The target is an EthD family reductase: MKLVALYKKPADPEAFEKRYFEGHAPLMEQVPGLQEMKITRFKRTLAGEGFYMMVEMDFGDKETFNAAMQSQEMAAAGKDVNEFAADILTLMIAK

The starting antibody Fv, with each chain numbered sequentially: VH: EVQLVQSGAEVKKPGESLKISCKGSGYVFPLYNIGWVRQMPGKGLEWMGVILLFISDIRYSPSFQGQVTISADKSISTAYLQWSSLKASDTAMYYCAREGGGDDDDDDPEDEEVWGKGTTVTVSS VL: QSVLTQPPSASGTPGQRVTISCSGSSSFSGGALFYWYQQLPGTAPKLFIYRDSNRPSGVPDRFSGSKSGTSASLAISGLRSEDEADYYCAALDPSTYTMVFGTGTKVTVL

Co-folded model of the target and the binder:
């Protein structure tokens, strides 16, 4: 099971990237059971709503995912992302 | 089994503070949003607001913004509704509800919408 | 301010079809999702229709929802005495996660 974050284009992409990789990503890496964090940046929108960056956070099985989602570390990461990206974030659970 | 357990009935005087609770069990609490609904005696349902628990973000109905505070403590799987100074017009039943989490064809019973049984609040001199 | 207006009451005899309207104001244009709730006396509301026309598990298929523009409709076919309750529509703005309830309809089975 994966947690997926989609970010619209931030007002200041350079500041967003610094805040994300220097502040937020270290908090996510502390979340128990996180197996992989894959980052995709988008070049061009062909149709529909455009996005700037996608982050896929893989936790493996459902039990590991559920334990991670209840952790204090995940709560801290969730609060942190709300502080700098709430207006551009779409957050989804993938199968 | 997915449940929302609300705190017991309250009898208060105008001007007193109050905090009522809604405890979620049987599911992963931060993954589902909790909404609050007021029903005054003999009246219809009124949507008050919602907490987006995963990111701790709160959205209020315009009629209730500044009138109540919605909050949560994820460590004990509990959402709260709070007044700093109650009025007689706050006399009502208050429900919490957990949103459904799945698609139209989702077979997971954990994804069904769930309501608490309500907390009766009576505010009288 | 958004308003959802329902008739205050509706009635029918067992086996009849009853339809409840839910009329939105112009502020509901553009993508609101409609929900319907049944409330039996002394109990919490129960979700009967979500996202315009879908039924949760355990809701009989004689309950159907539809949407037209800023308005929604609940139909109860094969009316039964157990359907006597208050019914509320609601509209969700999915962009803001804000919701509004309709004024409510009391259904009486004659």
């Amino acid at each position: 099971m994966k947690l997926v974050a989609l970010y619209k284009k931030p007002a200041d992409p350079e500041a967003f990237e610094k805040r994300y990789f220097e502040g937020h990503a270290p908090l996510m890496e502390q979340v128990p059971g996180l197996q992989e964090m894959k980052i995709t940046r988008f070049k061009r929108t062909l149709a529909g709503e455009g996005f700037y960056m996608m982050v896929e956070m893989d936790f493996g099985d459902k039990e590991t995912f559920n334990a991670a989602m209840q952790s204090q570390e995940m709560a801290a990461a969730g609060k942190d992302v709300n502080e700098f990206a709430a207006d551009i974030l779409t957050l989804m659970i993938a199968k | 089994e997915v449940q929302l357990v609300q705190s017991g009935a309250e009898v208060k005087k105008p001007g007193e503070s109050l905090k009522i609770s809604c405890k979620g069990s049987g599911y992963v609490f931060p993954l589902y949003n909790i909404g609050w609904v007021r029903q005054m005696p003999g009246k219809g349902l009124e949507w008050m607001g919602v907490i987006l628990l995963f990111i701790s973000d709160i959205r209020y109905s315009p009629s209730f913004q500044g009138q109540v505070t919605i909050s949560a403590d994820k460590s004990i799987s509990t959402a709260y509704l709070q007044w700093s100074s109650l009025k007689a017009s706050d006399t009502a039943m208050y429900y919490c509800a957990r949103e459904g989490g799945g698609d139209d064809d989702d077979d997971d019973p954990e994804d069904e919408e769930v309501w608490g049984k309500g907390t009766t609040v009576t505010v009288s001199s | 301010q958004s308003v959802l207006t329902q008739p205050p009451s509706a009635s029918g005899t067992p086996g009849q079809r009853v339809t409840i309207s839910c009329s939105g104001s112009s502020s509901f244009s553009g993508g609101a999702l409609f929900y319907w709730y049944q409330q039996l006396p002394g109990t919490a509301p129960k979700l009967f229709i979500y996202r315009d026309s879908n039924r949760p598990s355990g809701v009989p298929d004689r309950f159907s929802g539809s949407k037209s523009g800023t308005s929604a409709s609940l139909a109860i076919s094969g009316l039964r005495s157990e359907d006597e309750a208050d019914y509320y529509c609601a509209a969700l703005d999915p962009s803001t996660y804000t919701m509004v309830f309709g004024t409510g309809t009391k259904v009486t089975v004659l």

Every structure and outcome here is a computational prediction, and none comes from an experiment.

Q: Heavy F54P: keep or toss, binding-wise?

A: Toss; predicted binding worsens sharply. In the starting design, our reference for now, heavy F54 in CDR-H2 rests against a hydrophobic patch of target L3, M69, M74 and L91. With proline, no reliable complex is modelled. Proline is short and constrains the backbone, so it may both vacate the patch and bend the loop.

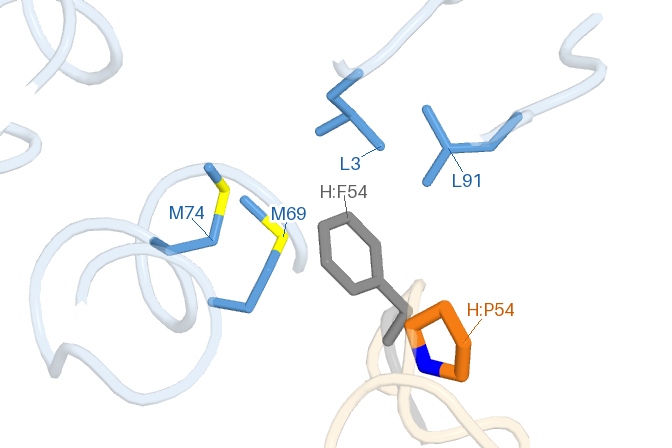
Heavy F54P, with the old side chain in gray, the new one in orange, and target L3, M69, M74 and L91 in blue. The close-ups each come from a single predicted structure, whose polar contacts are dashed; the text follows the consensus of the predictions, so the two can differ.

Q: Is the interaction with the target likely to be reinforced by heavy I55V/D57I?

A: No, it is predicted to be undermined. Both original CDR-H2 residues touch target N82, and heavy I55 also hydrogen-bonds to it through the backbone. The variant's placement is uncertain. Valine shortens one side chain and isoleucine makes the other nonpolar beside an amide; either could be responsible.

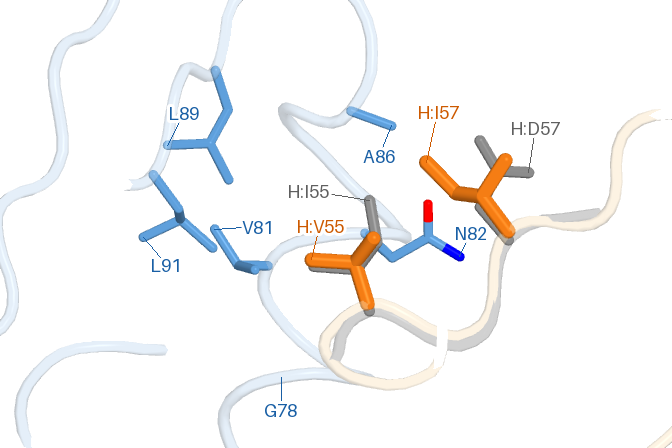
Heavy I55V/D57I near target V81, N82 and A86.

Q: Weaker or stronger: the binder with heavy P30A/D108A?

A: Much weaker, by prediction. Heavy P30 in CDR-H1 only grazes target M69, while heavy D108 in CDR-H3 forms a salt bridge with target K62. The variant has no dependable binding geometry. Alanine cannot supply that charge pair, and losing proline may also loosen CDR-H1.

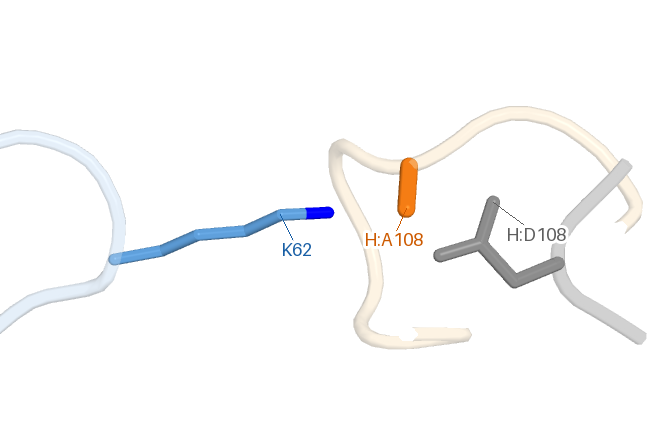
Heavy D108A and target K62, with the variant laid onto the reference's pose.

Q: Heavy V28Q/I55N: keep or toss?

A: Toss; computed binding is far worse. Heavy V28 in CDR-H1 lies against target N66 and Q70, and heavy I55 against target N82. Both hydrocarbons become amides, whose contacts cannot be placed with confidence. Burying an amide without hydrogen-bond partners is costly, which is one possible explanation.

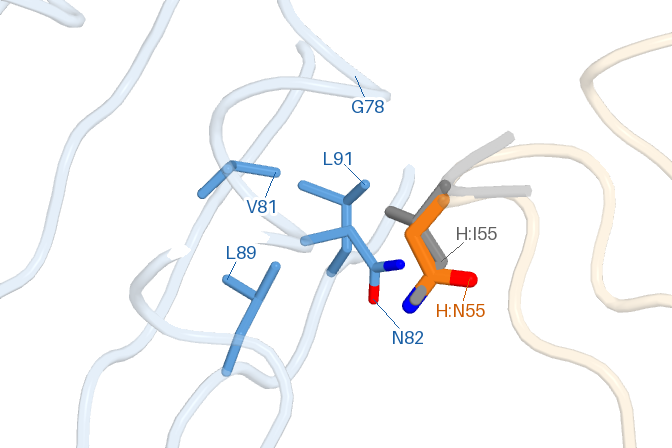
Heavy I55N, overlaid on the reference's pose, near target G78, V81 and N82.

Q: Is heavy F54L likely to reinforce the interaction?

A: Yes, it is predicted to, and this design becomes the reference. Leucine meets the same target residues as phenylalanine: L3, M69, M74 and L91. Nearby, heavy L31 gains contact with target F65, and heavy I55 trades its packing against target N82 for V81 and L89. As the round's only change, F54L earns the credit. A smaller hydrophobic side chain may still fill the patch while letting its neighbours settle closer.

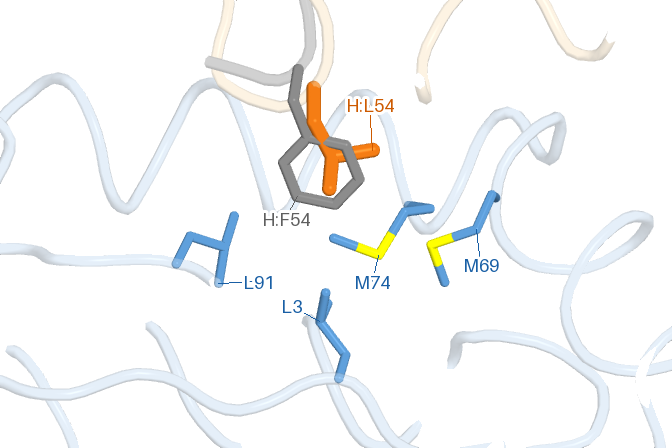
Heavy F54L among target L3, M69, M74 and L91.

Q: Weaker or stronger: the binder with heavy L54A/D57I?

A: Far weaker in the prediction. Heavy L54 covers the hydrophobic patch and heavy D57 touches target N82; once they are replaced, no convincing complex emerges. Alanine probably leaves the patch underfilled, although D57I has already appeared in a losing pair and may share the blame.

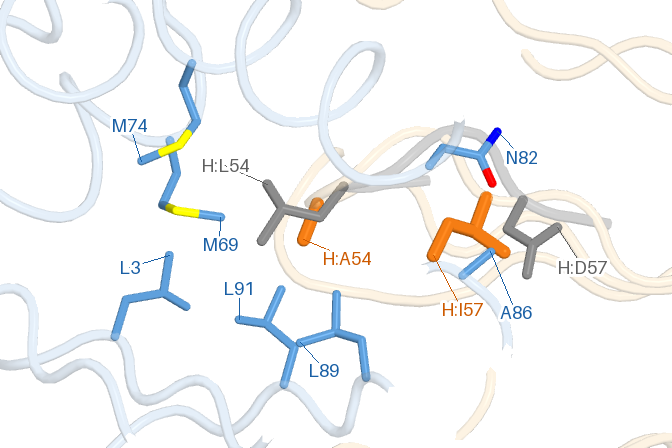
Heavy L54A/D57I with target L3, M69, M74, N82 and L91.

Q: Heavy L31W/S56G: keep or toss, as far as binding goes?

A: Toss; modelled binding falls steeply. Heavy L31 in CDR-H1 nestles against target F65, M69 and I93, and heavy S56 in CDR-H2 makes a backbone hydrogen bond to target N82. The new contacts are unresolved. Tryptophan may be too bulky here, while glycine may make CDR-H2 too flexible to hold that bond.

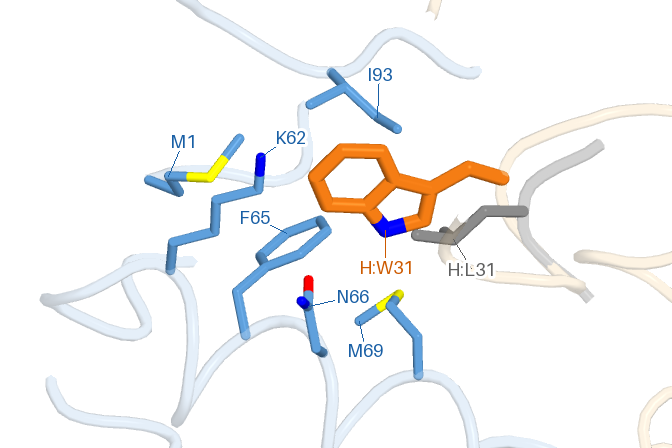
Heavy L31W beside target F65, N66, M69 and I93.

Q: Is the interaction likely to be reinforced by heavy L31N/D57Y?

A: No, it is predicted to stay about the same, so the reference stands. Heavy N31 keeps target M69 and I93, loses F65 and hydrogen-bonds to N66. Heavy Y57 still touches target N82 and also reaches A86. Heavy I55 gains a backbone hydrogen bond to target N82 but lets go of L89. Gains and losses may cancel, and position 31 can apparently accept a modest polar side chain that finds a partner.

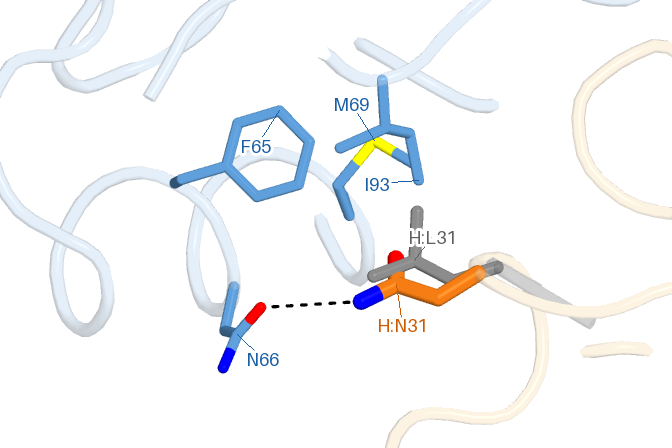
Heavy L31N with target F65, N66, M69 and I93.

Q: Weaker or stronger: the binder with heavy L54A/I55F?

A: Much weaker, as computed. In the reference, heavy L54 occupies the hydrophobic patch and heavy I55 leans on target G78, V81 and L89. The variant finds no well-defined position. Extra bulk at 55 does not seem to replace bulk lost at 54, and the pair may create a gap beside a clash.

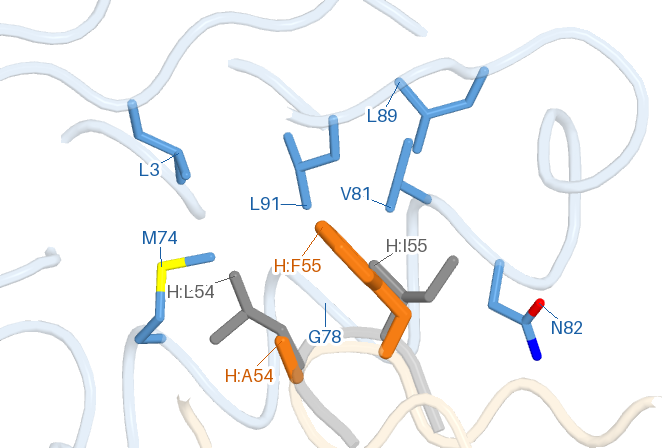
Heavy L54A/I55F, superimposed on the reference's pose, with target L3, M74, G78, V81 and L89.

Q: Heavy P30S/I55F: keep or toss?

A: Toss; expected binding worsens greatly. Heavy P30 now touches target Q70, and heavy I55 lies along the target helix at G78 and V81. No trustworthy arrangement is found for the variant, even with heavy L54 intact. Phenylalanine may crowd the helix, or serine may relax a loop that proline holds in shape.

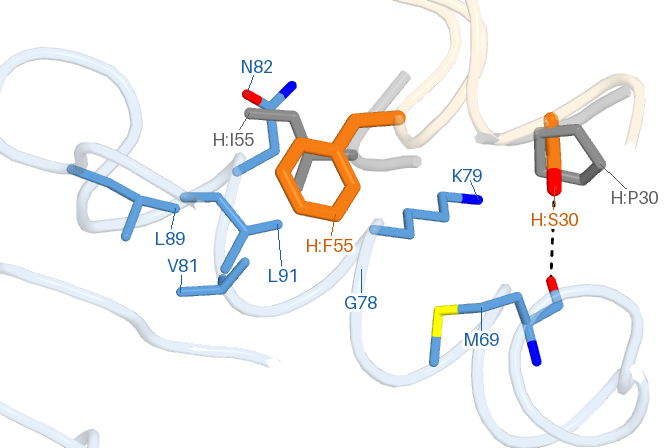
Heavy P30S/I55F near target M69, G78, V81 and L89.

Q: Is heavy L31F/E110D likely to reinforce the interaction?

A: No, it is predicted to undermine it badly. Heavy L31 contacts target F65, M69 and I93, while heavy E110 in CDR-H3 makes this reference's salt bridge to target K62. How the variant sits is unclear. The rigid ring may fit poorly, and aspartate, though still negative, may be too short to reach the lysine.

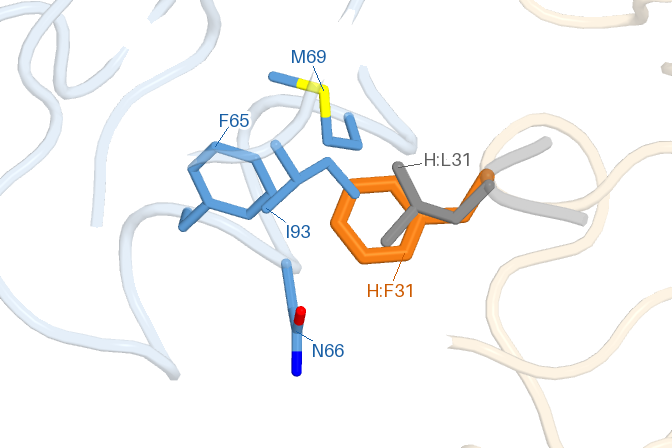
Heavy L31F next to target F65, N66, M69 and I93.

Q: Weaker or stronger: the binder with heavy V28T/G100I?

A: Stronger, by prediction, and both changes join F54L in the reference. Heavy T28 touches target N66 and Q70, just as valine does. Heavy position 100, in CDR-H3, has no consistent target contact before or after, so the contacts do not explain the gain. Threonine's hydroxyl may suit its polar neighbours, or isoleucine may stiffen CDR-H3; this round cannot separate them.

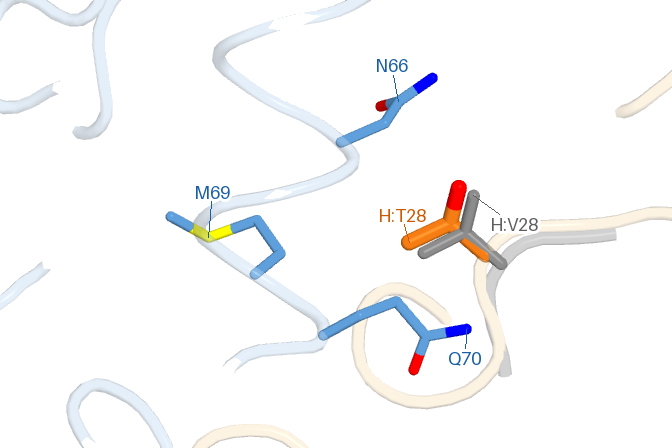
Heavy V28T beside target N66, M69 and Q70.

Q: Heavy T28D/I55V: keep or toss, binding-wise?

A: Toss; predicted binding is far worse. Heavy T28 meets target N66 and Q70, and heavy I55 meets target G78, V81 and L89, but their replacements cannot be located reliably. Aspartate brings a charge that neither neighbouring amide can neutralize, and valine removes a carbon from a hydrophobic contact. Either or both may hurt.

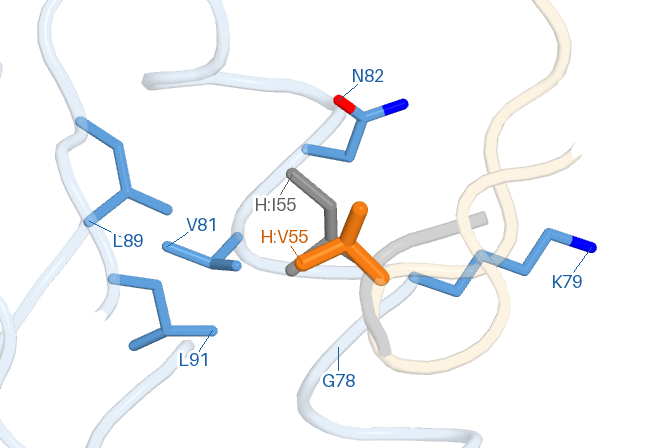
Heavy I55V near target G78, V81, N82 and L89.

Q: Is the interaction likely to be reinforced by heavy D57N/D105E?

A: Yes, the prediction has it reinforced, and both changes enter the reference. Heavy N57 stays against target N82 and adds a hydrogen bond, plausibly because an amide can donate as well as accept. Heavy position 105 in CDR-H3 makes no lasting target contact with either residue, but its neighbour D104 gains a salt bridge to target K95. Heavy I55 loses target L89. Either new polar interaction could drive the gain, so neither change gets sole credit.

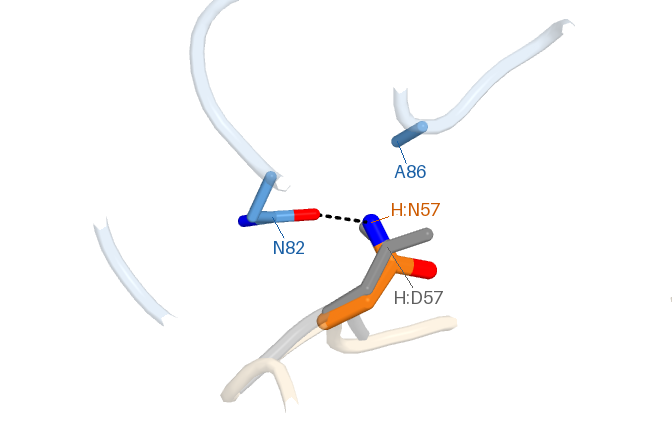
Heavy D57N with target N82 and A86.

Q: Weaker or stronger: the binder with heavy L31W/I55F?

A: Far weaker, as modelled. Heavy L31 now sits against target F65 and M69, and heavy I55 against target G78 and V81. With aromatics at both positions, no credible complex appears. Each change has featured in a heavy loss before, suggesting limited room, though neither is tested alone.

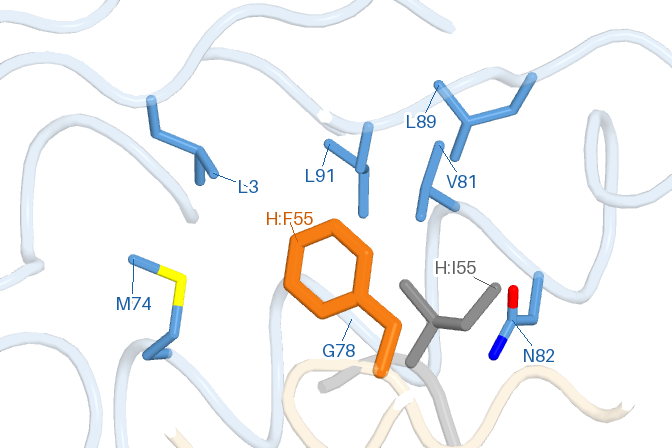
Heavy I55F among target M74, G78, V81 and N82.

Q: Heavy N57S/E112R: keep or toss?

A: Toss; computed binding worsens. Heavy S57 only brushes target N82 and lacks asparagine's hydrogen bond, presumably because it is shorter. Heavy position 112 in CDR-H3 has no stable target contact either way, yet the salt bridge from heavy D104 to target K95 disappears. The charge reversal may rearrange this acidic loop.

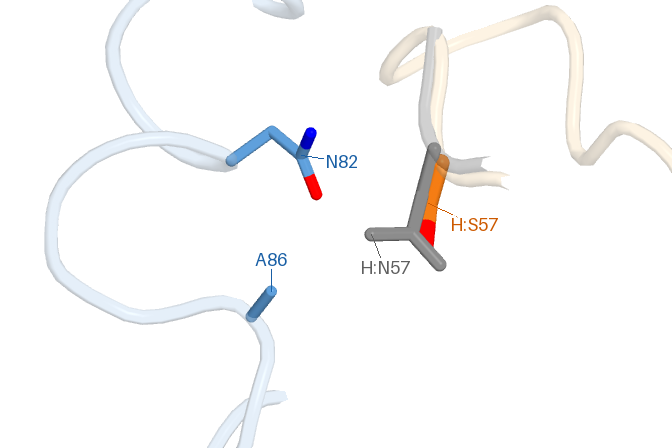
Heavy N57S beside target N82 and A86.

Q: Is heavy I55R/N57S likely to reinforce the interaction?

A: No, it is expected to undermine it severely. The reference has heavy I55 against target G78 and V81, and heavy N57 hydrogen-bonded to target N82; the variant has no settled position. Since N57S accompanies a milder loss in the previous round, suspicion falls on arginine, which is long and charged for such a nonpolar spot.

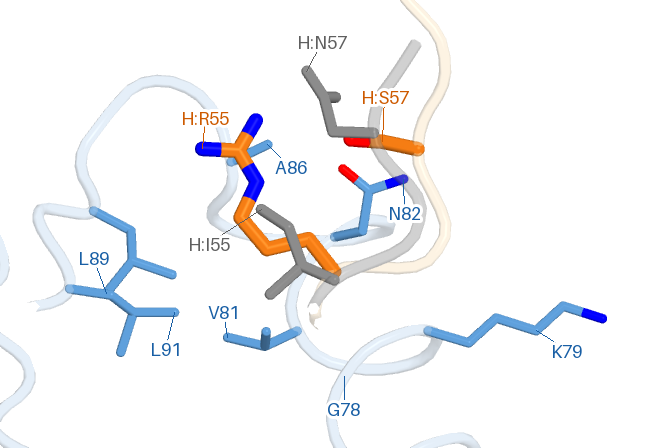
Heavy I55R/N57S, laid onto the reference's pose, near target G78, V81, N82 and A86.

Q: Weaker or stronger: the binder with heavy L31Y/N57S?

A: Much weaker, by prediction. The changes disturb heavy L31, which touches target F65 and M69, and heavy N57, the partner of target N82. No reliable contacts can be read from the variant. Tyrosine may overfill the site, as suspected for the other aromatics, while serine probably gives up the hydrogen bond.

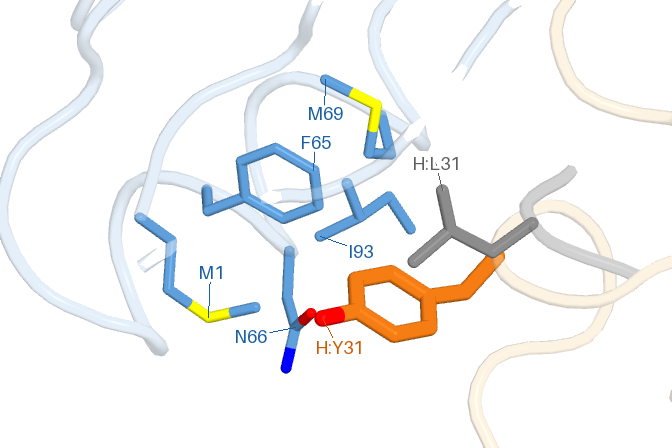
Heavy L31Y with target F65, N66, M69 and I93.

The best design overall carries heavy V28T/F54L/D57N/G100I/D105E and an unchanged light chain. Its interface is modelled with confidence, and it is predicted to bind far better than the start.

Its sequence: VH: EVQLVQSGAEVKKPGESLKISCKGSGYTFPLYNIGWVRQMPGKGLEWMGVILLLISNIRYSPSFQGQVTISADKSISTAYLQWSSLKASDTAMYYCAREIGGDDEDDDPEDEEVWGKGTTVTVSS VL: QSVLTQPPSASGTPGQRVTISCSGSSSFSGGALFYWYQQLPGTAPKLFIYRDSNRPSGVPDRFSGSKSGTSASLAISGLRSEDEADYYCAALDPSTYTMVFGTGTKVTVL

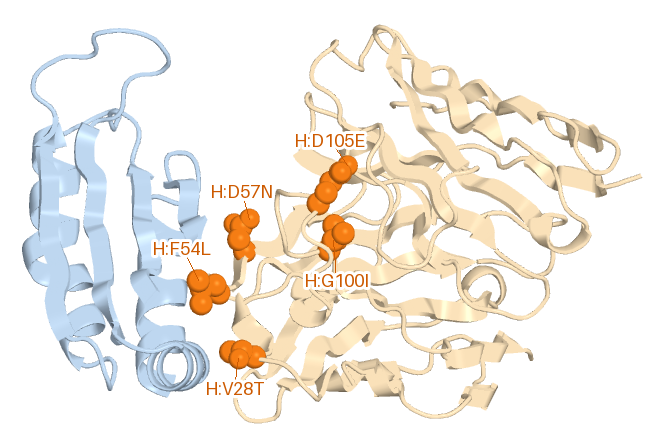
The whole final complex, with the target in pale blue, the binder in pale orange and side chains that differ from the start as orange spheres.

What, then, does this target want from a binder? The predictions favor a hydrophobic centre built from medium-sized aliphatic side chains: heavy L54 against target L3, M69, M74 and L91, heavy L31 against target F65 and M69, and heavy I55 against target G78 and V81. Leucine at 54 is the best-supported choice, being the only improvement isolated by a single change.

Around that centre, they favor matched polar groups: heavy T28 beside target N66 and Q70, heavy N57 hydrogen-bonded to target N82, and acidic heavy D104 and E110 paired with target K95 and K62, respectively. Heavy P30, against target M69 and Q70, also appears worth preserving.

The predictions disfavor proline or alanine at heavy 54, aromatics at heavy 31, isoleucine or serine at heavy 57, and every tested replacement of heavy I55, whether smaller, larger, polar or charged. They also argue against removing or shortening the acid that meets target K62. Apart from proline at 54, these warnings come from paired changes, so blame on any single residue remains an inference.